# Varying an antibody Fv against a SnoaL-like protein

The target is a SnoaL-like domain-containing protein from Actinomycetes.

Target sequence: MNEDHPAVRAGRASQAAASGHDKEAWLDLFAEDGVVEDPVGPSGFDPEGKGHHGREEIAAFYDKTIGVAESLEFRFGDGFACGNEVAFTGLIRTSIGGHIIDAEGVFTYKVDDAGKIVALRAFWEVDRAMATARPA

Starting Fv (heavy chain H: and light chain L:, each numbered sequentially): VH: QVQLVQSGAEVKKPGSSVKVSCKASGYTSNSYISSWVRQAPGQGLEYLGYIILINGVANYNDKFKGRVTITADKSTSTAYMELSSLRSEDTAVYYCAREDISNYFEDSFVWGQGTMVTVSS VL: DVVMTQSPLSLPVTLGQPASISCRSSQSLLVGNGNSSLYWFQQRPGQSPRRLIYKASNRFSGVPDRFSGSGSGTDFTLKISRVEAEDVGVYYCMQALKAIYTFGQGTKLEIK

A model of the two together, with the target as the first chain:
């Protein structure tokens, strides 16, 4: 894995800021017109499946997800970097409400020439993740 | 809008069992916990345990030493709490409440109307 | 077990005056995001409990703004800025950090 690749660096920075609950650091990683789709498609997190566009919507996404998590652990394997993008496989282990939930899937980051995230797209299945729920 | 409707009041003899149902409607998520709380007359609230609807995982307050069993039927959106080996001190109002694991602050702690269980000596 | 202790247990208040209820936890309720896993509930006479406050200081939808919560870690306060007749009832704090939740003893609020 090319650890110096701009998308890999942006993905690792996003993971570190999220697990550290550093909202401003996390938001600052995104381009002005950046998009978050997590999970991709319609879900309770995004009923219309259109993604969260721009800083205001991405901040609201943070508040409803990362901000309410008691802890987050990124258990990613290799990243596969192509062009200005990277895909990670693995899981995000979340502690919330005294329970642990594992969201296993594929997590992609696309960056611009400045290394800012223009798209964060996370492919995981809500029912599959919830089926892993157990006491902390 | 979420609503929880519980089964009707019960009068039981010591040593028997009671099973209270809690039917939910208006849910928009599959990721909820059915919690159970009781309140003896003139007393405070006491947590009994819960079940995670989607996977059937249940957890219980050790005070009841295995007398409590909580189950769920996903097809009817109904949770059940069964208390066995009833004693007079189990006389209480039994409440169900809902928690949402994935989005728990918007729809959490909606309470059912309560079910009076009287254990007569 | 996380022990929740409320004071006072009985709180007579003159209508229109403020009320304050204290809740203390035997261990810190802080979580990694800086919030505290502390709830407040109201139970009017003859009714089910009603949700008031989550994460120590946030009002649930539909809760009047005269109710406010504060505190962090182990010490928490529920305040009613101007008590109304409809506020009569018992108030409970609850910890939600550990999966088997525990409640305070309750504070019975009455109008003098």
């Amino acid at each position: 894995m090319n650890e110096d690749h701009p998308a890999v660096r942006a993905g690792r920075a996003s993971q570190a800021a999220a697990s550290g609950h550093d909202k401003e650091a996390w938001l600052d990683l995104f381009a002005e017109d950046g998009v978050v789709e997590d999970p991709v498609g319609p879900s309770g997190f995004d009923p219309e499946g259109k993604g969260h566009h721009g800083r205001e919507e991405i901040a609201a996404f943070y508040d409803k997800t990362i901000g309410v998590a008691e802890s987050l652990e990124f258990r990613f394997g290799d990243g596969f970097a192509c062009g200005n993008e990277v895909a990670f496989t693995g899981l995000i282990r979340t502690s919330i409400g005294g329970h642990i939930i594992d969201a296993e899937g594929v997590f992609t980051y696309k960056v611009d020439d400045a290394g800012k995230i223009v798209a964060l797209r996370a492919f995981w299945e809500v029912d599959r993740a919830m089926a892993t729920a157990r006491p902390a | 809008q979420v609503q929880l409707v519980q089964s009707g009041a019960e009068v039981k003899k010591p040593g028997s069992s009671v099973k209270v149902s809690c039917k939910a409607s208006g849910y928009t998520s599959n990721s909820y916990i059915s919690s159970w709380v009781r309140q003896a007359p003139g007393q405070g609230l006491e947590y009994l345990g819960y079940i995670i609807l989607i996977n059937g995982v249940a957890n219980y307050n050790d005070k009841f030493k295995g007398r409590v069993t909580i189950t769920a039927d996903k097809s009817t959106s109904t949770a059940y709490m069964e208390l066995s080996s009833l004693r007079s001190e189990d006389t209480a109002v039994y409440y169900c409440a809902r928690e949402d694991i994935s989005n728990y602050f918007e729809d959490s702690f909606v309470w059912g109307q309560g079910t009076m269980v009287t254990v007569s000596s | 077990d996380v022990v929740m202790t409320q004071s006072p247990l009985s709180l007579p208040v003159t209508l229109g005056q403020p009320a304050s209820i204290s809740c203390r936890s035997s261990q810190s309720l802080l979580v990694g995001n800086g919030n505290s896993s502390l709830y407040w509930f109201q139970q009017r006479p003859g009714q089910s409990p009603r949700r008031l406050i989550y994460k120590a200081s946030n009002r649930f939808s539909g809760v009047p703004d005269r109710f406010s919560g504060s505190g962090s870690g182990t010490d928490f306060t529920l305040k009613i800025s101007r008590v109304e007749a409809e506020d009569v009832g018992v108030y409970y704090c609850m910890q939600a950090l550990k999966a088997i939740y525990t409640f305070g003893q309750g504070t019975k609020l009455e109008i003098k």

Nothing here is measured, as both the structures and the effects on binding are computed predictions.

## Trial 1

Swapping Y to D at position H:104, V to A at position L:31 and A to T at position L:96 gives a poorer predicted binder than the start. Originally, H:Y104 in CDR-H3 rests against target I96, and L:V31 in CDR-L1 against target E70. The variant cannot be placed reliably. A charge beside hydrophobic I96 may be costly, but the three effects cannot be separated.

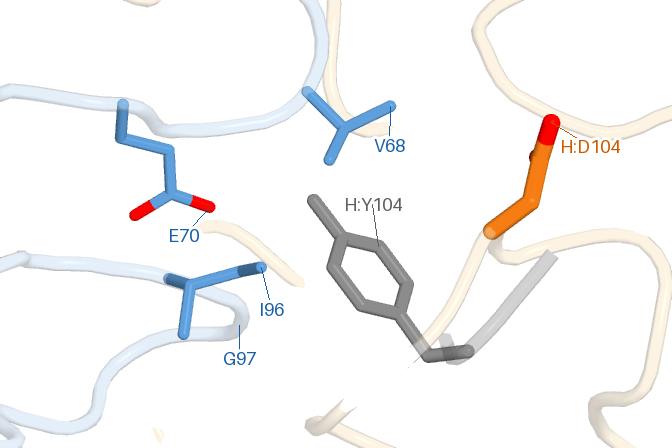
Y (gray) to D (orange) at position H:104, overlaid on the earlier pose, with target V68, E70, I96 and G97 in blue. Dashes in these pictures mark polar contacts in a single prediction; the text follows the consensus of the predictions, so the two can differ.

## Trial 2

Y to F at position H:104 with G to S at position L:32 leaves predicted affinity about the same, so the start remains the current lead. H:F104 still meets target I96, suggesting that this contact needs no hydroxyl. L:S32 keeps glycine's main-chain hydrogen bond to target E70 and also bonds to that backbone through its side chain, without evident benefit.

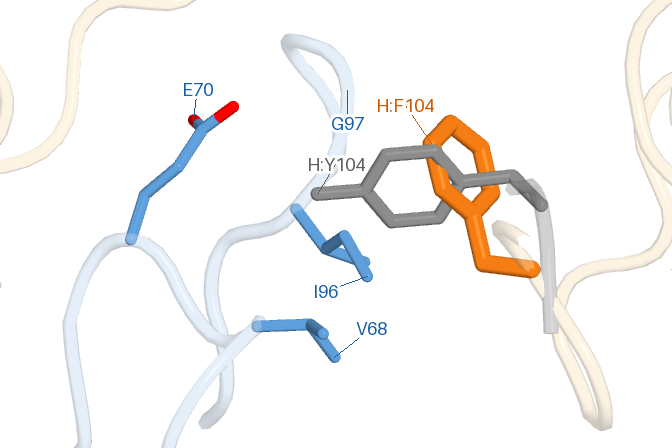
Y to F at position H:104, with target V68, I96 and G97.

## Trial 3

Together, Y to Q at position H:50, N to F at position H:59 and G to Y at position L:32 are expected to reduce affinity. In the current lead, H:Y50 in CDR-H2 lies against target H99 and hydrogen-bonds to it, while H:N59 grazes target P135. Losing the H:50 ring could matter, but the modelled complex is too uncertain to say.

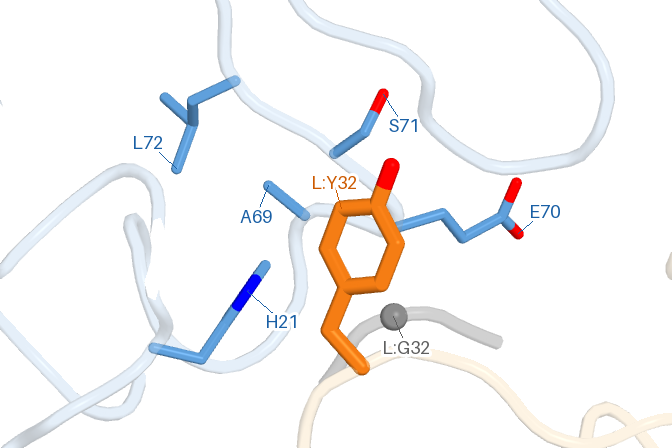
G to Y at position L:32, overlaid on the earlier pose, with target H21, A69 and E70.

## Trial 4

Alone, G to Y at position L:32 is expected to enhance affinity, and this variant becomes the current lead. Glycine offers only a main-chain hydrogen bond to target E70. Tyrosine lays its ring against target H21, G67 and E70, and its backbone bonds to G67 instead. The added surface probably explains the gain, which points to the heavy-chain swaps as the trouble in trial 3.

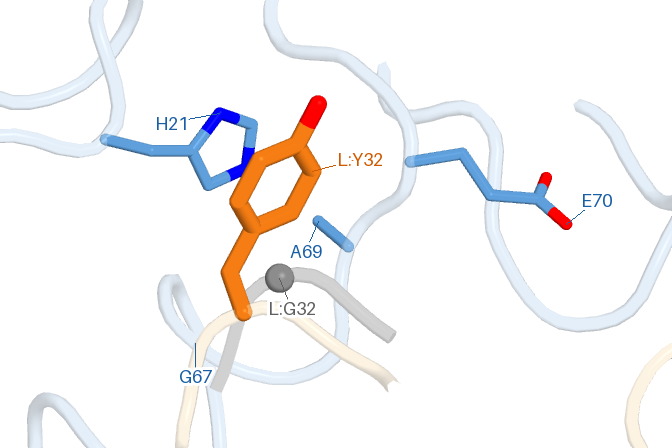
G to Y at position L:32, with the old binder overlaid on the new pose beside target H21, G67 and E70.

## Trial 5

S to Y at position H:31 and F to Y at position H:105 make a better predicted binder, and both carry forward. In CDR-H1, serine only brushes the target, whereas H:Y31 covers helical target residues V126, D127 and M130 and hydrogen-bonds to D127. In CDR-H3, the H:105 ring moves from target G97 to D63, K64 and V68. Either tyrosine, or both, could be responsible.

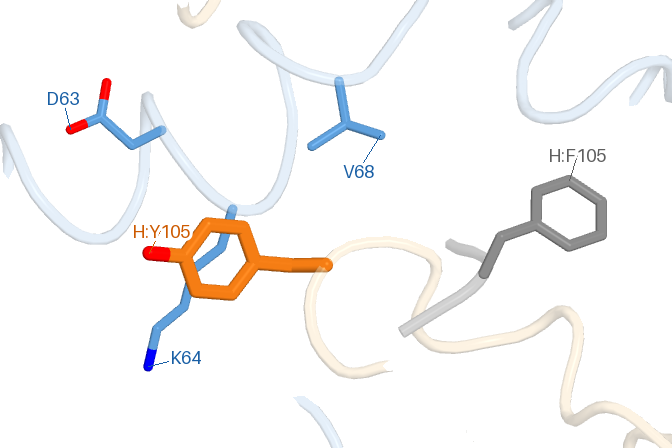
F to Y at position H:105, with the old binder overlaid on the new pose beside target D63, K64 and V68.

## Trial 6

S to L at position H:102 plus A to T at position L:96 is expected to reduce affinity sharply. H:102 trades target M130 for F45, and L:T96 in CDR-L3 merely skims target E70, G97 and G98. Nearby, H:Y104 loses a hydrogen bond to target H99, and H:Y105 leaves target K64. Leucine may unsettle CDR-H3, although the threonine could also be at fault.

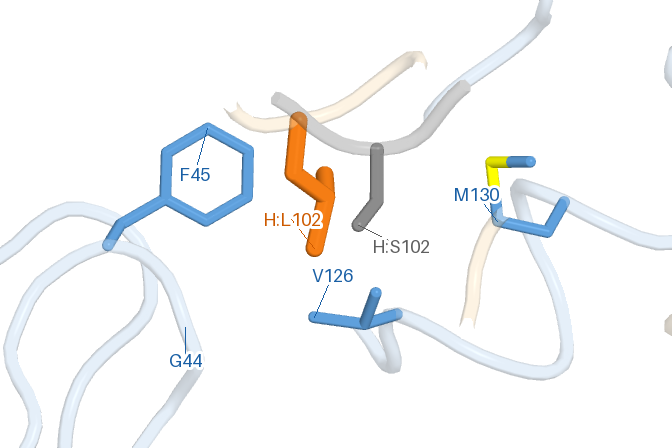
S to L at position H:102, with target G44, F45, V126 and M130.

## Trial 7

With I to L at position H:101, the Fv is a poorer predicted binder. Isoleucine only grazes target I101, M130 and A133, while leucine settles against target H99 and I101. However, hydrogen bonds from H:Y104 to target H99 and from L:Y32 to target G67 disappear. Moving the side chain's branch point seems to improve local packing at a greater cost elsewhere.

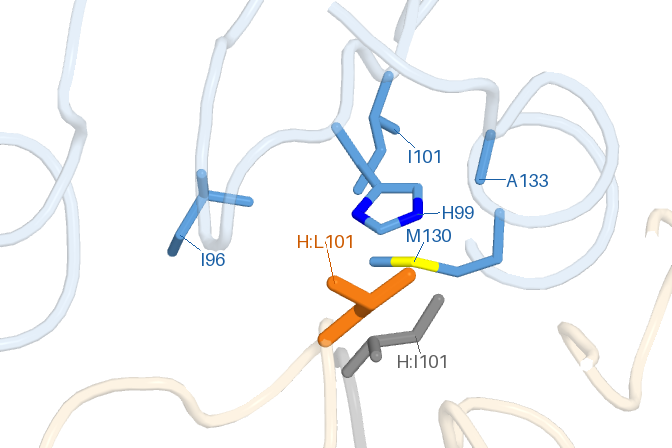
I to L at position H:101, with target H99, I101, M130 and A133.

## Trial 8

Combining Y to D at position H:105 with N to Q at position L:33 yields a much poorer predicted binder. In the current lead, H:Y105 lies across target D63, K64 and V68, and L:N33 bonds to the target backbone at D63 and G67. No dependable pose emerges for the variant. Aspartate near target D63 may be repelled, and the longer glutamine may misplace its amide.

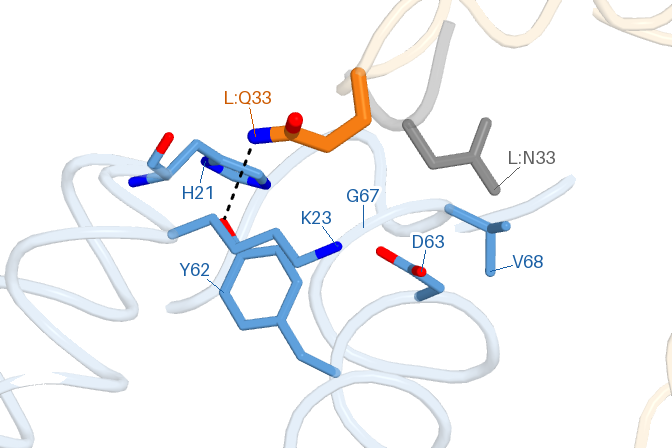
N to Q at position L:33, with target H21, D63, G67 and V68.

## Trial 9

I to L at position H:101, Y to G at position L:32 and Y to W at position L:101 are jointly expected to enhance affinity, and all enter the current lead. The pose shifts. L:W101 in CDR-L3 hydrogen-bonds to the backbone of target G97, which tyrosine hardly reaches. H:L101 meets target I101, while L:G32 gives up the ring's packing.

Both H:L101 and L:G32 fare worse in the earlier single comparisons, so the tryptophan or the shifted pose may change what suits those sites. No variant isolates the tryptophan.

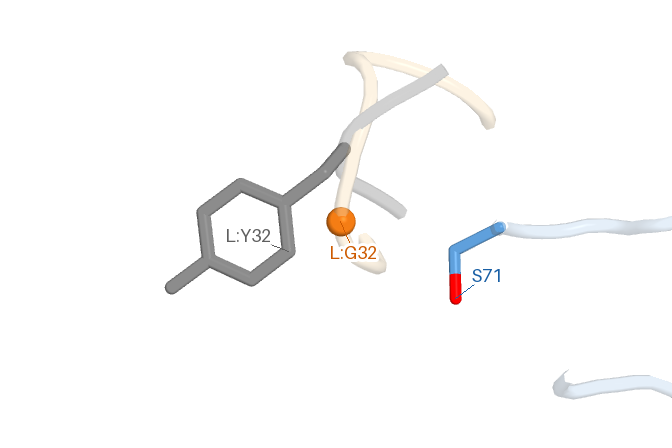
Y to G at position L:32, with the old binder overlaid on the new pose beside target S71.

## Trial 10

A to T at position L:96 has little effect on predicted affinity and is not kept. Alanine sits against target G97 and shares a main-chain hydrogen bond with target G98, whereas threonine touches this loop only lightly. Meanwhile, the L:G32 backbone gains bonds to target H21 and E70, which may offset the loss.

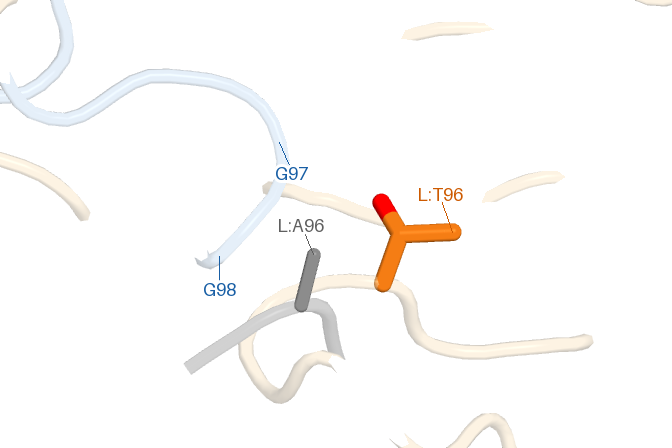
A to T at position L:96, with target G97 and G98.

## Trial 11

Swapping S to V at position H:102 produces a better predicted binder, which takes over as the current lead. Serine contacts target F45, and valine extends this to target G44. A compact hydrophobic group plausibly suits the aromatic ring and neighbouring glycine of this loop. H:L101 also gains target M130, and H:N103 forms a hydrogen bond to target K64.

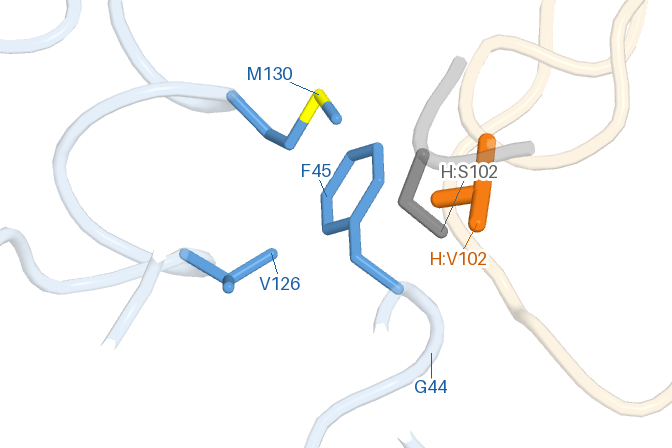
S to V at position H:102, with target G44, F45, V126 and M130.

## Trial 12

Repeated on this background, A to T at position L:96 is expected to reduce affinity greatly. Both residues only graze target G97 and G98, so local contacts do not explain the drop. Farther away, H:V102 loses target G44 and H:N103 its bond to target K64. The swap that is neutral in trial 10 may here disturb the arrangement that accompanies valine.

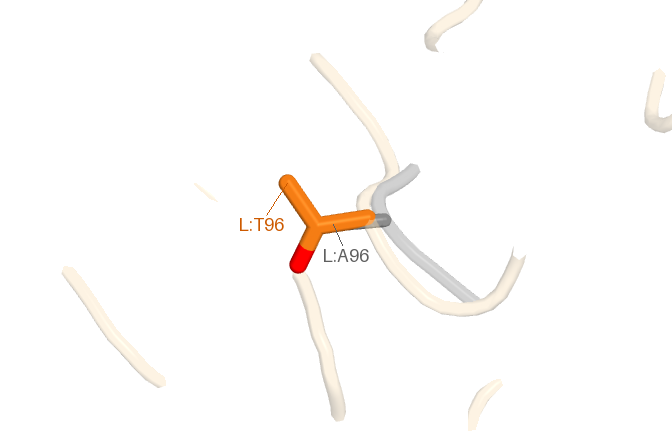
A to T at position L:96, with no target residue near enough to draw.

## Trial 13

E to N at position H:99 with V to L at position H:102 gives a poorer predicted binder. H:99 loses its faint contact with target G97. Leucine keeps target F45 but exchanges G44 for M130, and H:Y104 leaves target V68. As in trial 6, leucine may be too long for this site, though it is never tested alone.

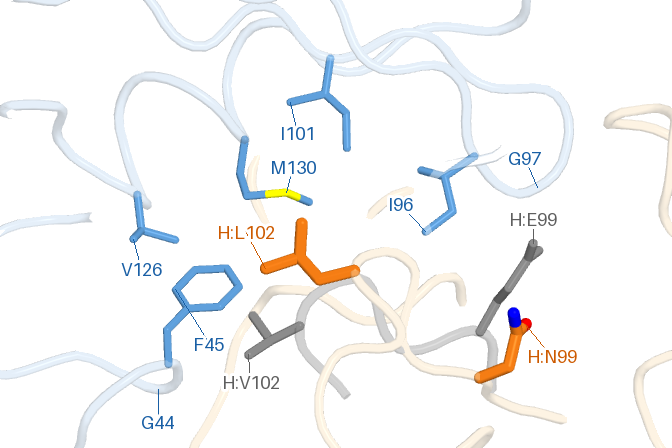
V to L at position H:102 and E to N at position H:99, with target G44, F45, G97 and M130.

## Trial 14

L to M at position H:101, V to Y at position L:31 and N to L at position L:33 are expected to reduce affinity substantially. Methionine loosens the packing against target I101 and M130, while L:Y31 adds a hydrogen bond to target E70. L:N33 bonds to the target backbone at A69 and E70, but leucine, lacking the side-chain amide, just brushes target S19 and G20. The losses probably outweigh the added bond.

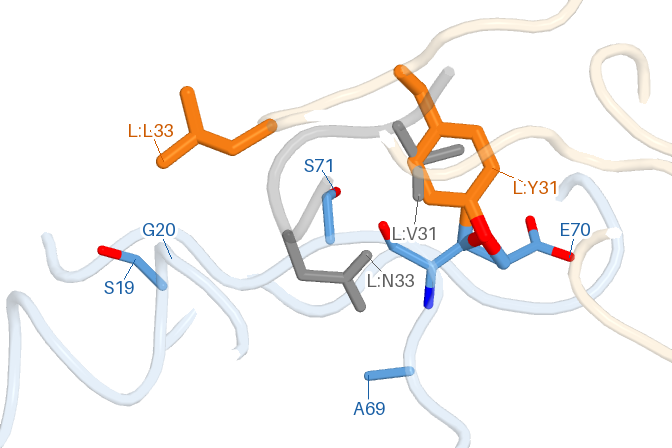
N to L at position L:33 and V to Y at position L:31, with the old binder overlaid on the new pose beside target S19, G20, A69 and E70.

## Trial 15

Changing Y to G at position H:50 makes a poorer predicted binder. Glycine supplies neither the ring that presses on target H99 nor the hydroxyl that bonds to it. H:I52 picks up contact with that histidine, but its aliphatic side chain apparently cannot make up for the tyrosine.

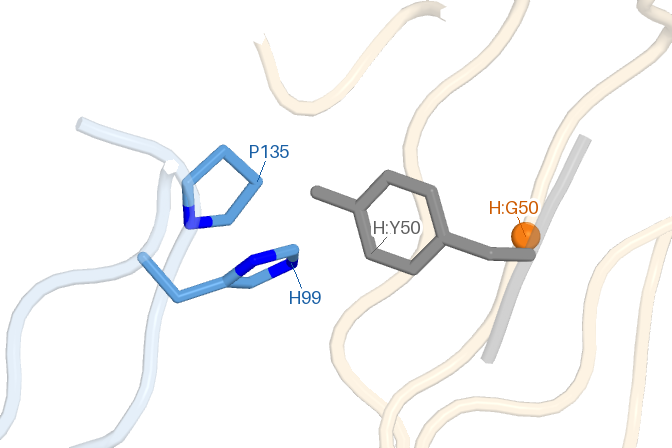
Y to G at position H:50, with target H99 and P135.

## Trial 16

Y to V at position H:104, V to R at position L:31 and A to N at position L:99 result in a far poorer predicted binder. L:R31 forms a salt bridge with target E70, and L:99 moves from target H99 to bond with the backbone of G98. H:V104, however, loses the ring's contacts with target V68 and I96. The new polar interactions may not repay that hydrophobic packing, though no swap is isolated.

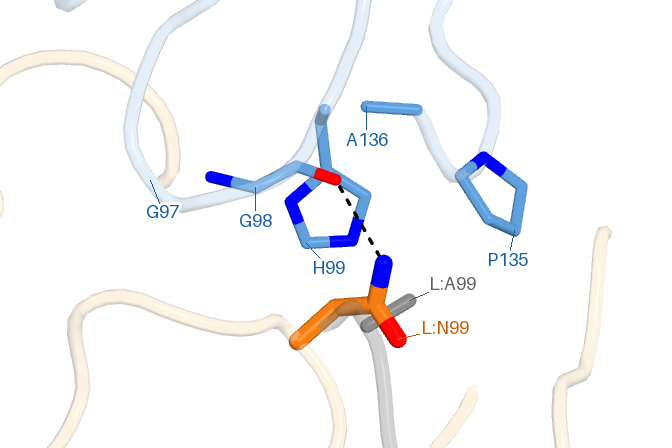
A to N at position L:99, with target G97, G98 and H99.

## What the predictions favor

The best design overall comes from trial 11 and is a far better predicted binder than the start. It differs by carrying H:Y31, H:L101, H:V102, H:Y105 and L:W101.

Its sequence: VH: QVQLVQSGAEVKKPGSSVKVSCKASGYTSNYYISSWVRQAPGQGLEYLGYIILINGVANYNDKFKGRVTITADKSTSTAYMELSSLRSEDTAVYYCAREDLVNYYEDSFVWGQGTMVTVSS VL: DVVMTQSPLSLPVTLGQPASISCRSSQSLLVGNGNSSLYWFQQRPGQSPRRLIYKASNRFSGVPDRFSGSGSGTDFTLKISRVEAEDVGVYYCMQALKAIWTFGQGTKLEIK

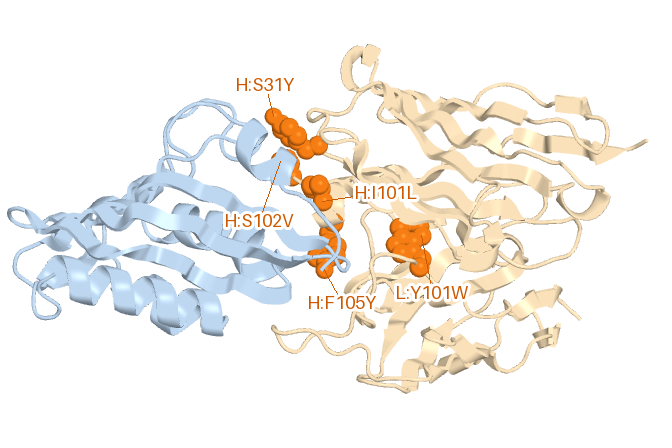
The whole final complex, with the target pale blue, the binder pale orange and side chains that differ from the start as orange spheres.

The predictions favor aromatic rings across the heavy chain: H:Y31 on the target helix at V126, D127 and M130, H:Y50 on target H99, H:Y105 on target V68, and Y or F at H:104 on target I96. Among them, compact H:V102 suits target G44 and F45. H:L101 meets target I101 and M130, but is favored only as part of the combination with L:G32 and L:W101.

Polar anchoring comes largely from bonds to the target backbone, with H:N55 reaching A131 and A133, and L:G32 and L:N33 holding the A69–E70 stretch.

The predictions disfavor removing the H:50 ring, and threonine at L:96 is neutral at best. Combined swaps argue more tentatively against aspartate at H:104 or H:105, valine at H:104, leucine at H:102 and replacing L:N33. A new contact seems worthwhile only when the rest of the interface can accommodate it.